A phenylalanine, set in a helix and flanked by loops rich in charged and polar residues, marks the site considered here on a urease-associated protein. The binder is a nanobody (VHH) of 121 residues, whose variable loops are called CDR1, CDR2 and CDR3. All structures and changes in binding described here come from computational prediction, with no laboratory measurement.

Target sequence: MLELRPSCEGCGKSLPPNASDAMICTYECTFCEVCAFTRLRNVCPNCGGNFQHRPIRTRAQLEKHPAGATSHPVSIDEASHARFFERYRDTPPGER

Starting nanobody: QVQLQESGGGLVQAGGSLRLSCAASGTNYRIYYTGWYRQAPGKEREFVAAIFERGTLHYADSVKGRFTISRDNAKNTVYLQMNSLKPEDTAVYYCAVMAEDRTTGLFDDYWGQGTQVTVSS

Modelled complex:
């Protein structure tokens, strides 16, 4: 089930379950739109994949399946990002 | 490729207002965000404000409450309304977009030439 992480792993901005600006990669690393596009330039520092907007869980479903409580560090591995960015910057996401 | 034309800069007294415009042209691109950045002499370029394709707005802390970013989709133009201007807002203001080339699927940045904003005390 999709993990609804509470904050941006790049800058710490709060990203509640209904946030419209939460972005995720396939491994569910979570960033705000600003970090995902302007800092990471659509390349995940942990896997190299692209970002998509996080789907919003309905209020009724949140009662059954609450958001994750686990804190994730506010930290970008810049060396890992640089390696993935160099490898994939000229490759469409579907061909990575 | 996306071409950007900035306008609206100039000289204004502290406390005054200016409205910057960024008009985008080109075909076969999808723009994911449009942002304003500024660079004062001897300083690094800094983020000011952005509007994303889905309408989400972002502001630097230094301009919140004074600047408003907006978009006119019919004109492919993004505006930065700058109110309550201060001497520290003096800079060259750049418009930038991140866009996907619909032919290749690649993402890249496109930058305008900049427009000078000077706020006198």

Residues are numbered sequentially along each chain, without an antibody numbering scheme. Every replacement is in the nanobody, and each mutant is built on and compared with the parent, the best design up to that point.

## Mutant 1

Arg54→Ser changes CDR2. The starting design has no reliable pose, so arginine's contacts are unknown. The mutant outperforms it in silico and becomes the parent. Ser54 lies against target Ser20 and Asp21 and hydrogen-bonds to Glu33, also using its backbone. A small hydroxyl side chain probably lets the loop approach this acidic patch more closely than arginine does, despite arginine's complementary charge.

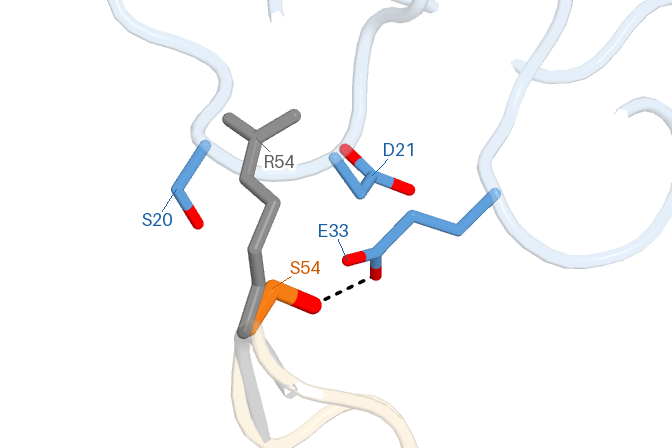
Arg54→Ser near target Ser20, Asp21 and Glu33, with the old binder laid onto the new pose, the old side chain gray, the new one orange and target residues blue. Only one of the repeated predictions is pictured each time, with dashes for its possible hydrogen bonds; the text counts only contacts that most of the models share.

## Mutant 2

Phe52→Met + Leu106→Lys alters a CDR2 ring that rests on target Glu33, Val34 and Thr38, and a CDR3 leucine that meets Asp90, Thr91 and Pro92. The predicted loss is large, and the parent stays. The mutant cannot be placed reliably on the target. Losing a flat ring against the helix, or adding charge at a packing position, could each be responsible.

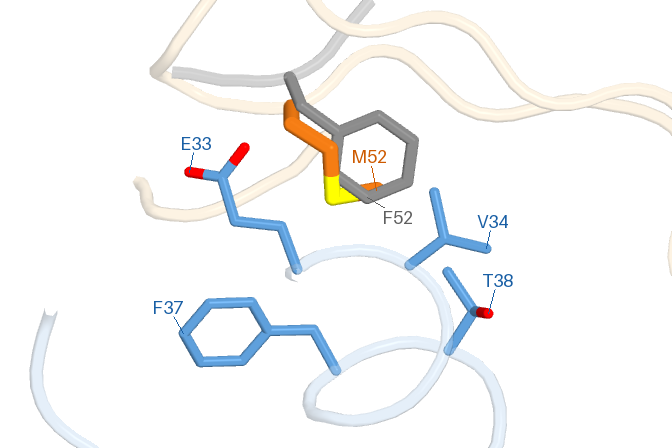
Phe52→Met with target Glu33, Val34, Phe37 and Thr38.

## Mutant 3

Met98→Leu replaces a CDR3 side chain that contacts target Phe37 and Arg41. This mutant underperforms in silico and is dropped. Its pose is uncertain, so no contacts can be assigned. Branched leucine may fit this parent's arrangement less easily than flexible methionine.

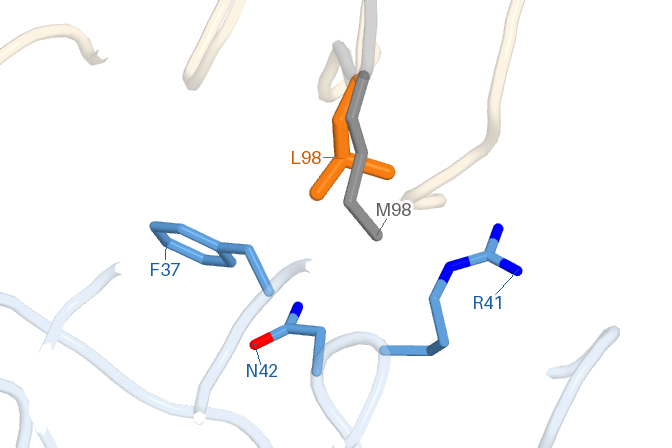
Met98→Leu with target Phe37, Arg41 and Asn42.

## Mutant 4

Thr56→Asn + Leu57→Ile + Met98→Leu + Leu106→Val spans CDR2 and CDR3. Thr56 grazes target Lys13, Asp21 and Glu33, while Leu57 has no persistent contact. Met98 meets Phe37 and Arg41, and Leu106 meets Asp90, Thr91 and Pro92. The combination is expected to enhance affinity, and all four replacements are carried forward.

The pose shifts. Asn56 hydrogen-bonds to target Glu33, Ile57 has no lasting contact, Leu98 rests on Arg41, and Val106 only brushes Arg89 and Asp90. Binder Asp108 gains a salt bridge to Arg89, and binder Glu53 no longer sits near the like-charged Glu33, although Ser54 loses its Ser20 contact and its backbone bond to Glu33. Better charge pairing may explain the gain, but no single replacement can be credited. Leu98, unfavorable alone, is accommodated in this setting.

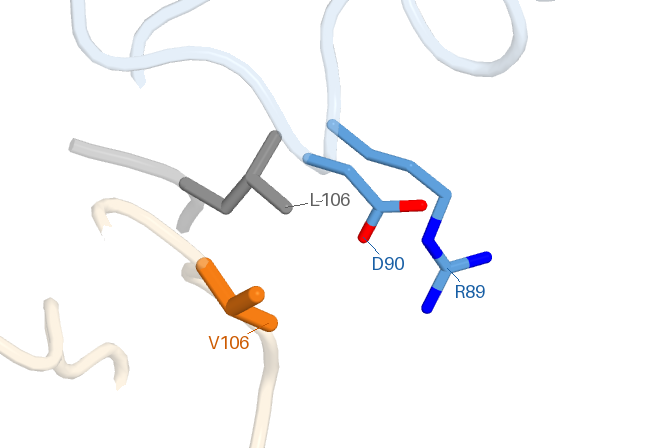
Leu106→Val near target Arg89 and Asp90, with the old binder laid onto the new pose.

## Mutant 5

Tyr32→Ile + Thr103→Arg + Val106→Ile + Phe107→Thr changes CDR1 and CDR3. Tyr32 lies on target Phe37, Thr103 has no stable partner, and Val106 brushes Arg89 and Asp90. Phe107 contacts Val43, Phe85 and Arg89, with a backbone-to-backbone hydrogen bond to Arg89. The result is a predicted loss, leaving the parent unchanged.

Ile32 still meets Phe37, Arg103 finds no partner, Ile106 reaches Asp90, Thr91 and Pro92, and Thr107 hydrogen-bonds to Asn42. These contacts may not compensate for the rings removed, but the individual effects cannot be separated.

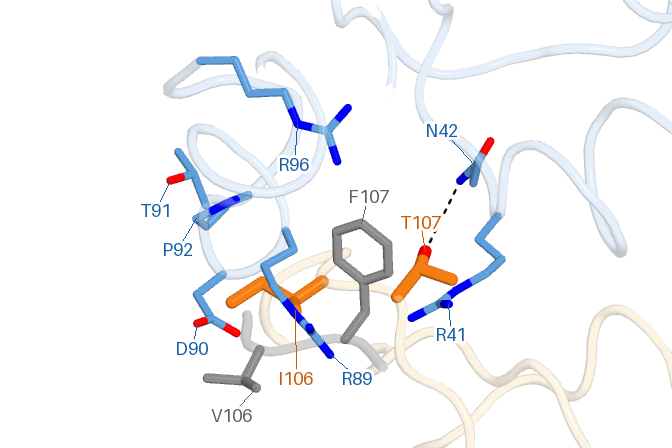
Phe107→Thr + Val106→Ile with target Asn42, Arg89, Asp90, Thr91 and Pro92 among the residues drawn.

## Mutant 6

Asn56→Asp + Asp109→Tyr replaces a hydrogen-bond partner of target Glu33 and, in CDR3, a salt-bridge partner of Arg41. Affinity is expected to fall sharply, and the mutant is set aside.

In a shifted pose, Asp56 has no steady contact, while Tyr109 rests on Arg41 and Asn42 and bonds to the Phe37 backbone. Binder Tyr32 and Tyr37 gain contacts, but Ser54 loses Glu33, Phe52 loses Thr38, Leu98 loses Arg41, and binder Arg45 approaches the like-charged Arg89. Repulsion between Asp56 and Glu33 and removal of the salt bridge are both plausible causes.

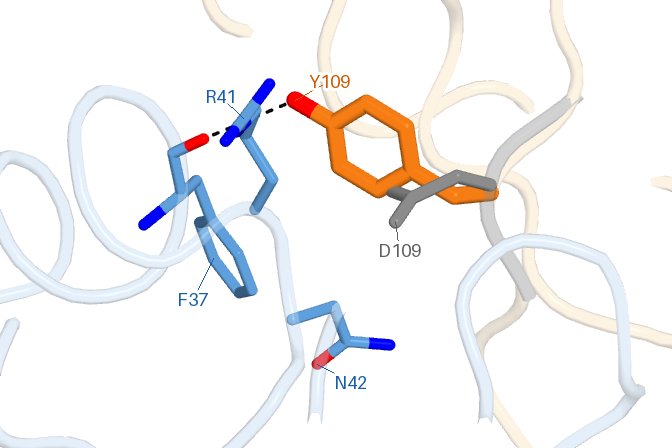
Asp109→Tyr near target Phe37, Arg41 and Asn42, with the old binder laid onto the new pose.

## Mutant 7

Tyr32→Arg + Tyr33→Ile + Asn56→Tyr + Asp108→Asn touches all three loops. Both tyrosines contact target Phe37, Tyr33 also meets Thr38, Asn56 bonds to Glu33, and Asp108 pairs with Arg89. The mutant underperforms severely in silico and is discarded. No dependable pose emerges, perhaps because aromatic packing and polar contacts are disturbed together.

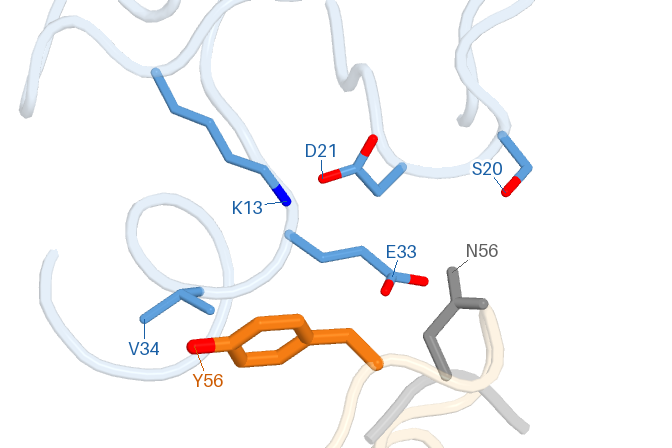
Asn56→Tyr with target Lys13, Ser20, Asp21, Glu33 and Val34.

## Mutant 8

Ser54→His replaces a hydroxyl that hydrogen-bonds to target Glu33. It is expected to reduce affinity, so serine stays. His54 lies against target His53 and no longer bonds to Glu33. Together with the starting arginine, this suggests that the position suits a small hydrogen-bond donor better than a bulky one.

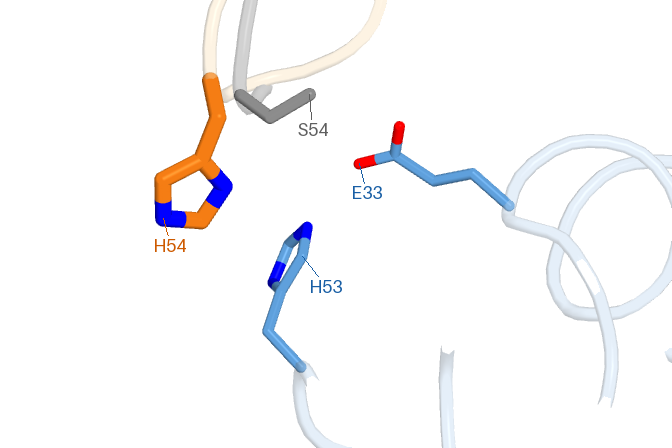
Ser54→His with target Glu33 and His53.

## Mutant 9

Tyr32→Asn + Tyr33→Leu removes the CDR1 rings that cover target Phe37 and, through Tyr33, Thr38. A large predicted loss follows, and the parent is retained. The model finds no convincing placement. With only these neighbors changed, the pair appears important, probably because broad aromatic faces cover Phe37 better than smaller side chains do.

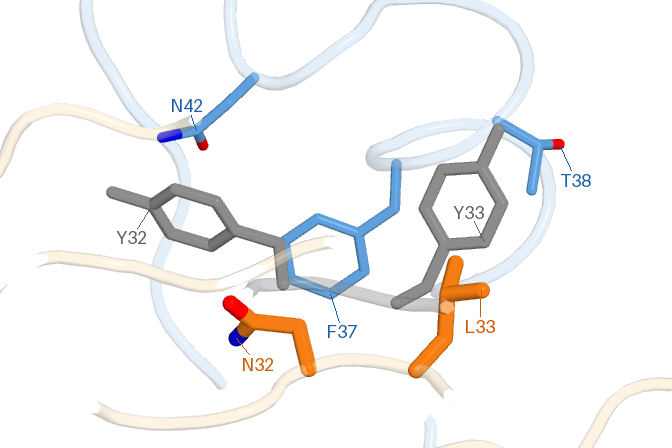
Tyr32→Asn + Tyr33→Leu with target Phe37, Thr38 and Asn42.

## Mutant 10

Val106→Leu + Asp108→Ser changes a valine in light contact with target Arg89 and Asp90, and an aspartate salt-bridged to Arg89. The mutant underperforms the parent in silico and is not kept. Leu106 rests on Asp90, but Ser108 has no persistent partner. The likelier cost is giving up the salt bridge with nothing in its place, although neither replacement is tested alone.

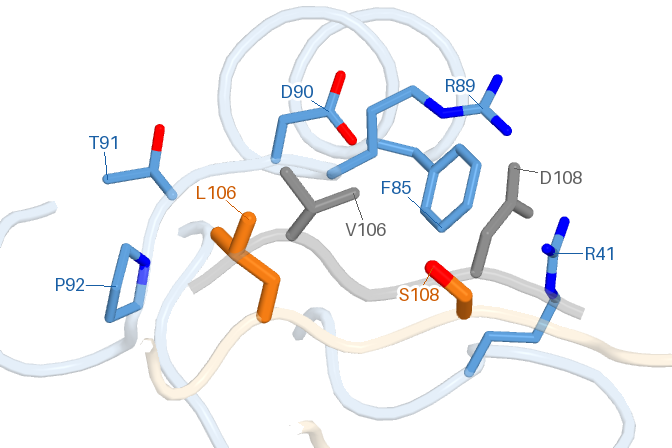
Val106→Leu + Asp108→Ser with target Arg89, Asp90, Thr91 and Pro92 among the residues drawn.

## Mutant 11

Ile31→Tyr + Asp108→His replaces a CDR1 residue without steady target contact and the aspartate paired with target Arg89. The pair gives a predicted gain and defines the new parent. Tyr31 also lacks a steady contact, whereas His108 hydrogen-bonds to Asp90 and Val106 gains contact with Pro92. The salt bridge is therefore replaceable. Histidine may hold the target loop through a different partner, though a contribution from Tyr31 cannot be excluded.

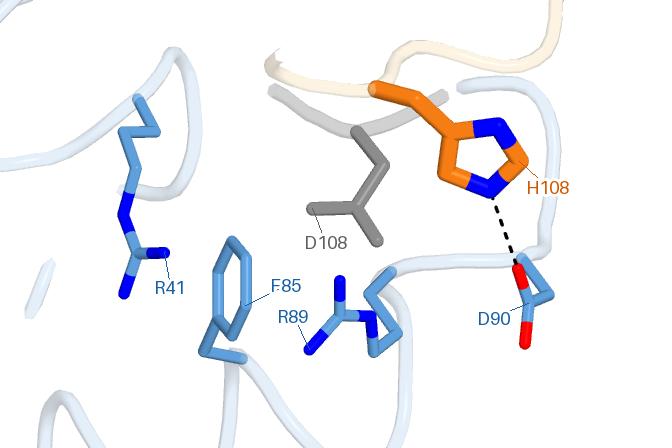
Asp108→His with target Arg41, Phe85, Arg89 and Asp90.

## Mutant 12

Tyr32→Trp + Tyr33→Phe + Val106→Asn + Phe107→Tyr alters both rings on target Phe37, along with a valine on Asp90 and Pro92 and a phenylalanine that in this parent meets Asn42 and Pro93. A marked reduction in affinity is expected, and none of these replacements is retained.

Trp32 and Phe33 keep their predecessors' partners. Asn106 meets only Asp90, Tyr107 bonds to Asn42, and His108 loses its bond to Asp90. A looser hold on the Asp90 loop may contribute, but the contacts do not fully explain so large a change.

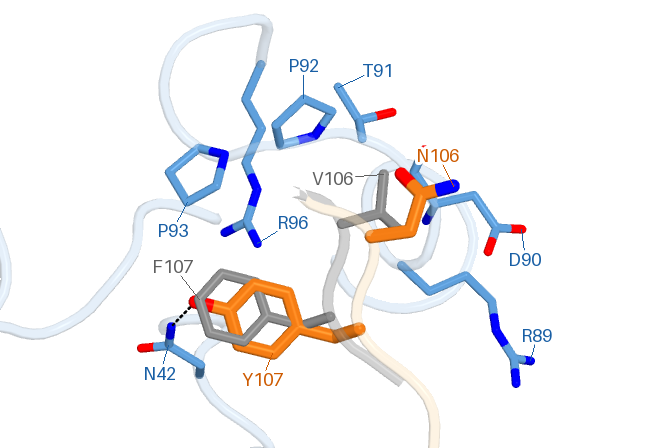
Phe107→Tyr + Val106→Asn with target Asn42, Asp90, Pro92 and Pro93 among the residues drawn.

## Mutant 13

Asp109→Tyr, now alone, replaces the residue that lies against target Arg41 and forms a salt bridge with it. The predicted loss is large, so aspartate remains. Tyr109 still touches Arg41 but cannot pair with its charge. Leu98 also loses Arg41, and His108 loses its bond to Asp90. The salt bridge thus seems to position the neighboring parts of CDR3 as well.

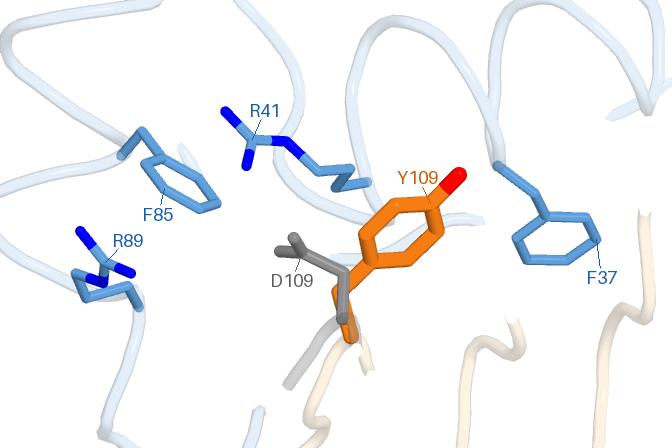
Asp109→Tyr with target Phe37, Arg41, Phe85 and Arg89.

## Mutant 14

Phe107→Ser shortens a CDR3 side chain resting on target Asn42 and Pro93. This mutant outperforms the parent in silico and takes its place. Ser107 only skims Arg89, so new contacts do not explain the gain. Removing the ring may ease crowding or loop strain. The result also cautions against blaming the lost Phe107 ring for the outcome of mutant 5.

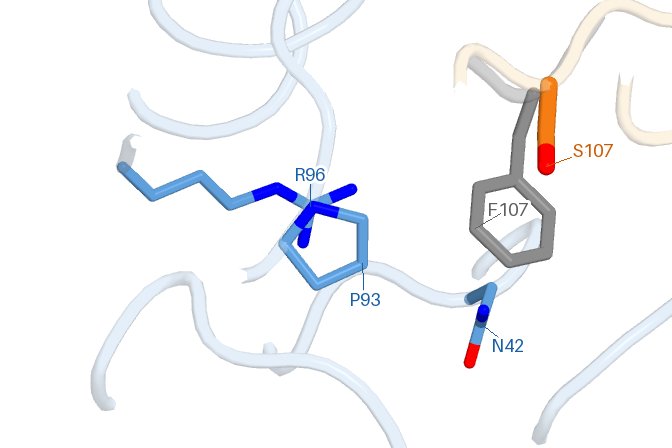
Phe107→Ser with target Asn42, Pro93 and Arg96.

## Mutant 15

Tyr32→Arg + Asn56→Lys replaces a ring on target Phe37 and an amide that now hydrogen-bonds to Glu33 and to Ser20, including its backbone. The mutant is expected to reduce affinity and is not adopted.

Arg32 still meets Phe37, but Lys56 merely rests on Asp21. Binder Glu53 gains a bond to target His53 while approaching the like-charged Glu33. Positive charge near this acidic patch may be a poor substitute for the amide's hydrogen bonds, though Arg32 could share the cost.

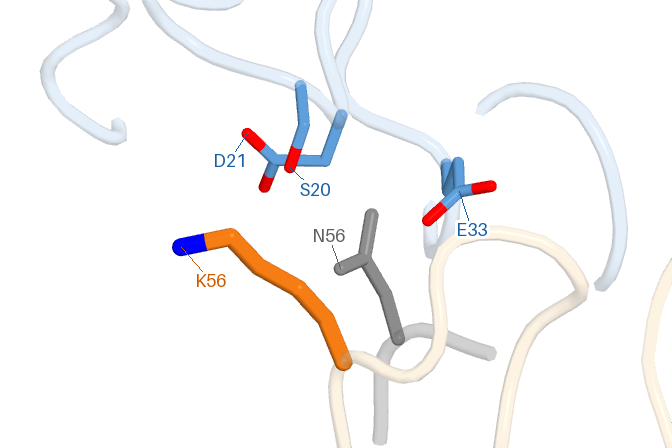
Asn56→Lys with target Ser20, Asp21 and Glu33.

## Mutant 16

Leu98→His changes a nonpolar side chain that contacts target Phe37 and Arg41. A predicted loss results, and leucine is kept. His98 meets Arg41 and Asn42 but leaves Phe37, while Phe52 loses Thr38 and Asn56 no longer packs against Glu33. A polar ring probably suits the hydrophobic face of Phe37 less well, loosening the fit along the helix.

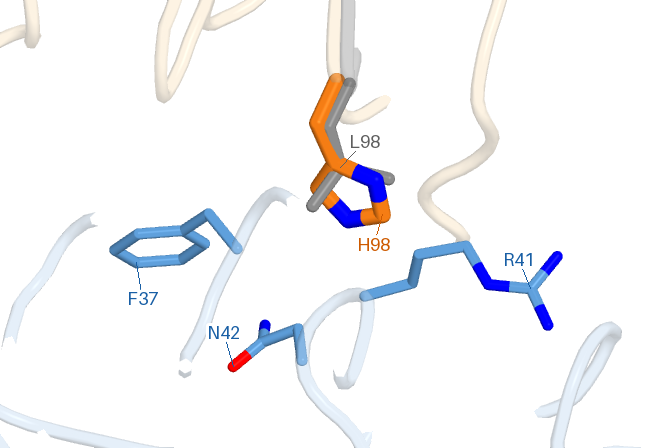
Leu98→His with target Phe37, Arg41 and Asn42.

## Mutant 17

Asn56→Ser shortens the amide that links target Ser20 and Glu33. The mutant underperforms in silico, and the parent stands. Ser56 keeps a hydrogen bond to Glu33 but loses Ser20. Asparagine, being longer and able both to donate and to accept, appears better suited to spanning these residues.

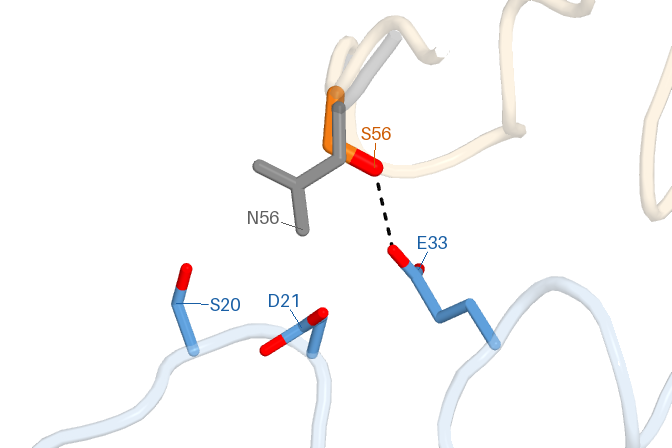
Asn56→Ser with target Ser20, Asp21 and Glu33.

## The resulting design

The best design is mutant 14, which has a confidently predicted interface and far outperforms the starting nanobody in silico. It carries Ile31→Tyr + Arg54→Ser + Thr56→Asn + Leu57→Ile + Met98→Leu + Leu106→Val + Phe107→Ser + Asp108→His.

Final nanobody: QVQLQESGGGLVQAGGSLRLSCAASGTNYRYYYTGWYRQAPGKEREFVAAIFESGNIHYADSVKGRFTISRDNAKNTVYLQMNSLKPEDTAVYYCAVLAEDRTTGVSHDYWGQGTQVTVSS

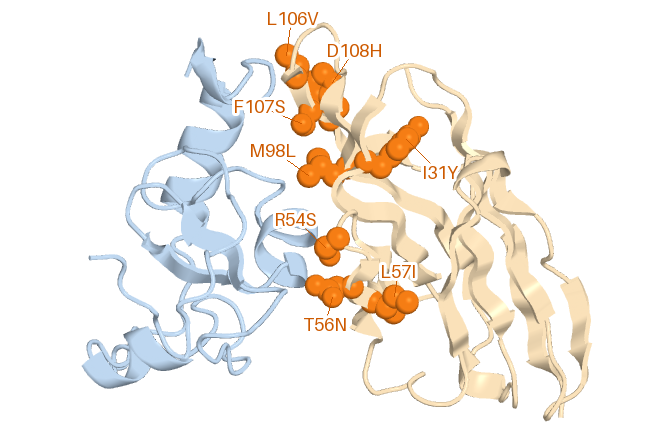
The whole final complex, with the target pale blue, the binder pale orange and side chains that differ from the start as orange spheres.

## What the predictions favor

The predictions favor aromatic and nonpolar cover for the target helix around Phe37. Binder Tyr32, Tyr33, Phe52 and Leu98 all meet that ring. Tyr33 and Phe52 also reach Thr38, and Phe52 and His58 rest on Val34. Evidence for the individual aromatic residues comes only from combined replacements, and leucine at 98 depends on its context.

Around this core, the modelled interface favors specific polar partners: a small donor at binder position 54 for target Glu33, a neutral amide at 56 spanning Ser20 and Glu33, and a carboxylate at 109 for Arg41. At the Arg89–Asp90 loop, binder His108 bonds to the Arg89 backbone and to Asp90, and Val106 rests on Asp90. Position 107 does better with a small serine than with phenylalanine.

The clearest changes to avoid, by these predictions, are removing both CDR1 tyrosines and trading the Asp109 salt bridge for a ring. Bulk at 54, histidine at 98 and a shorter side chain at 56 are also disfavored, as are the tested combinations that put either charge at 56.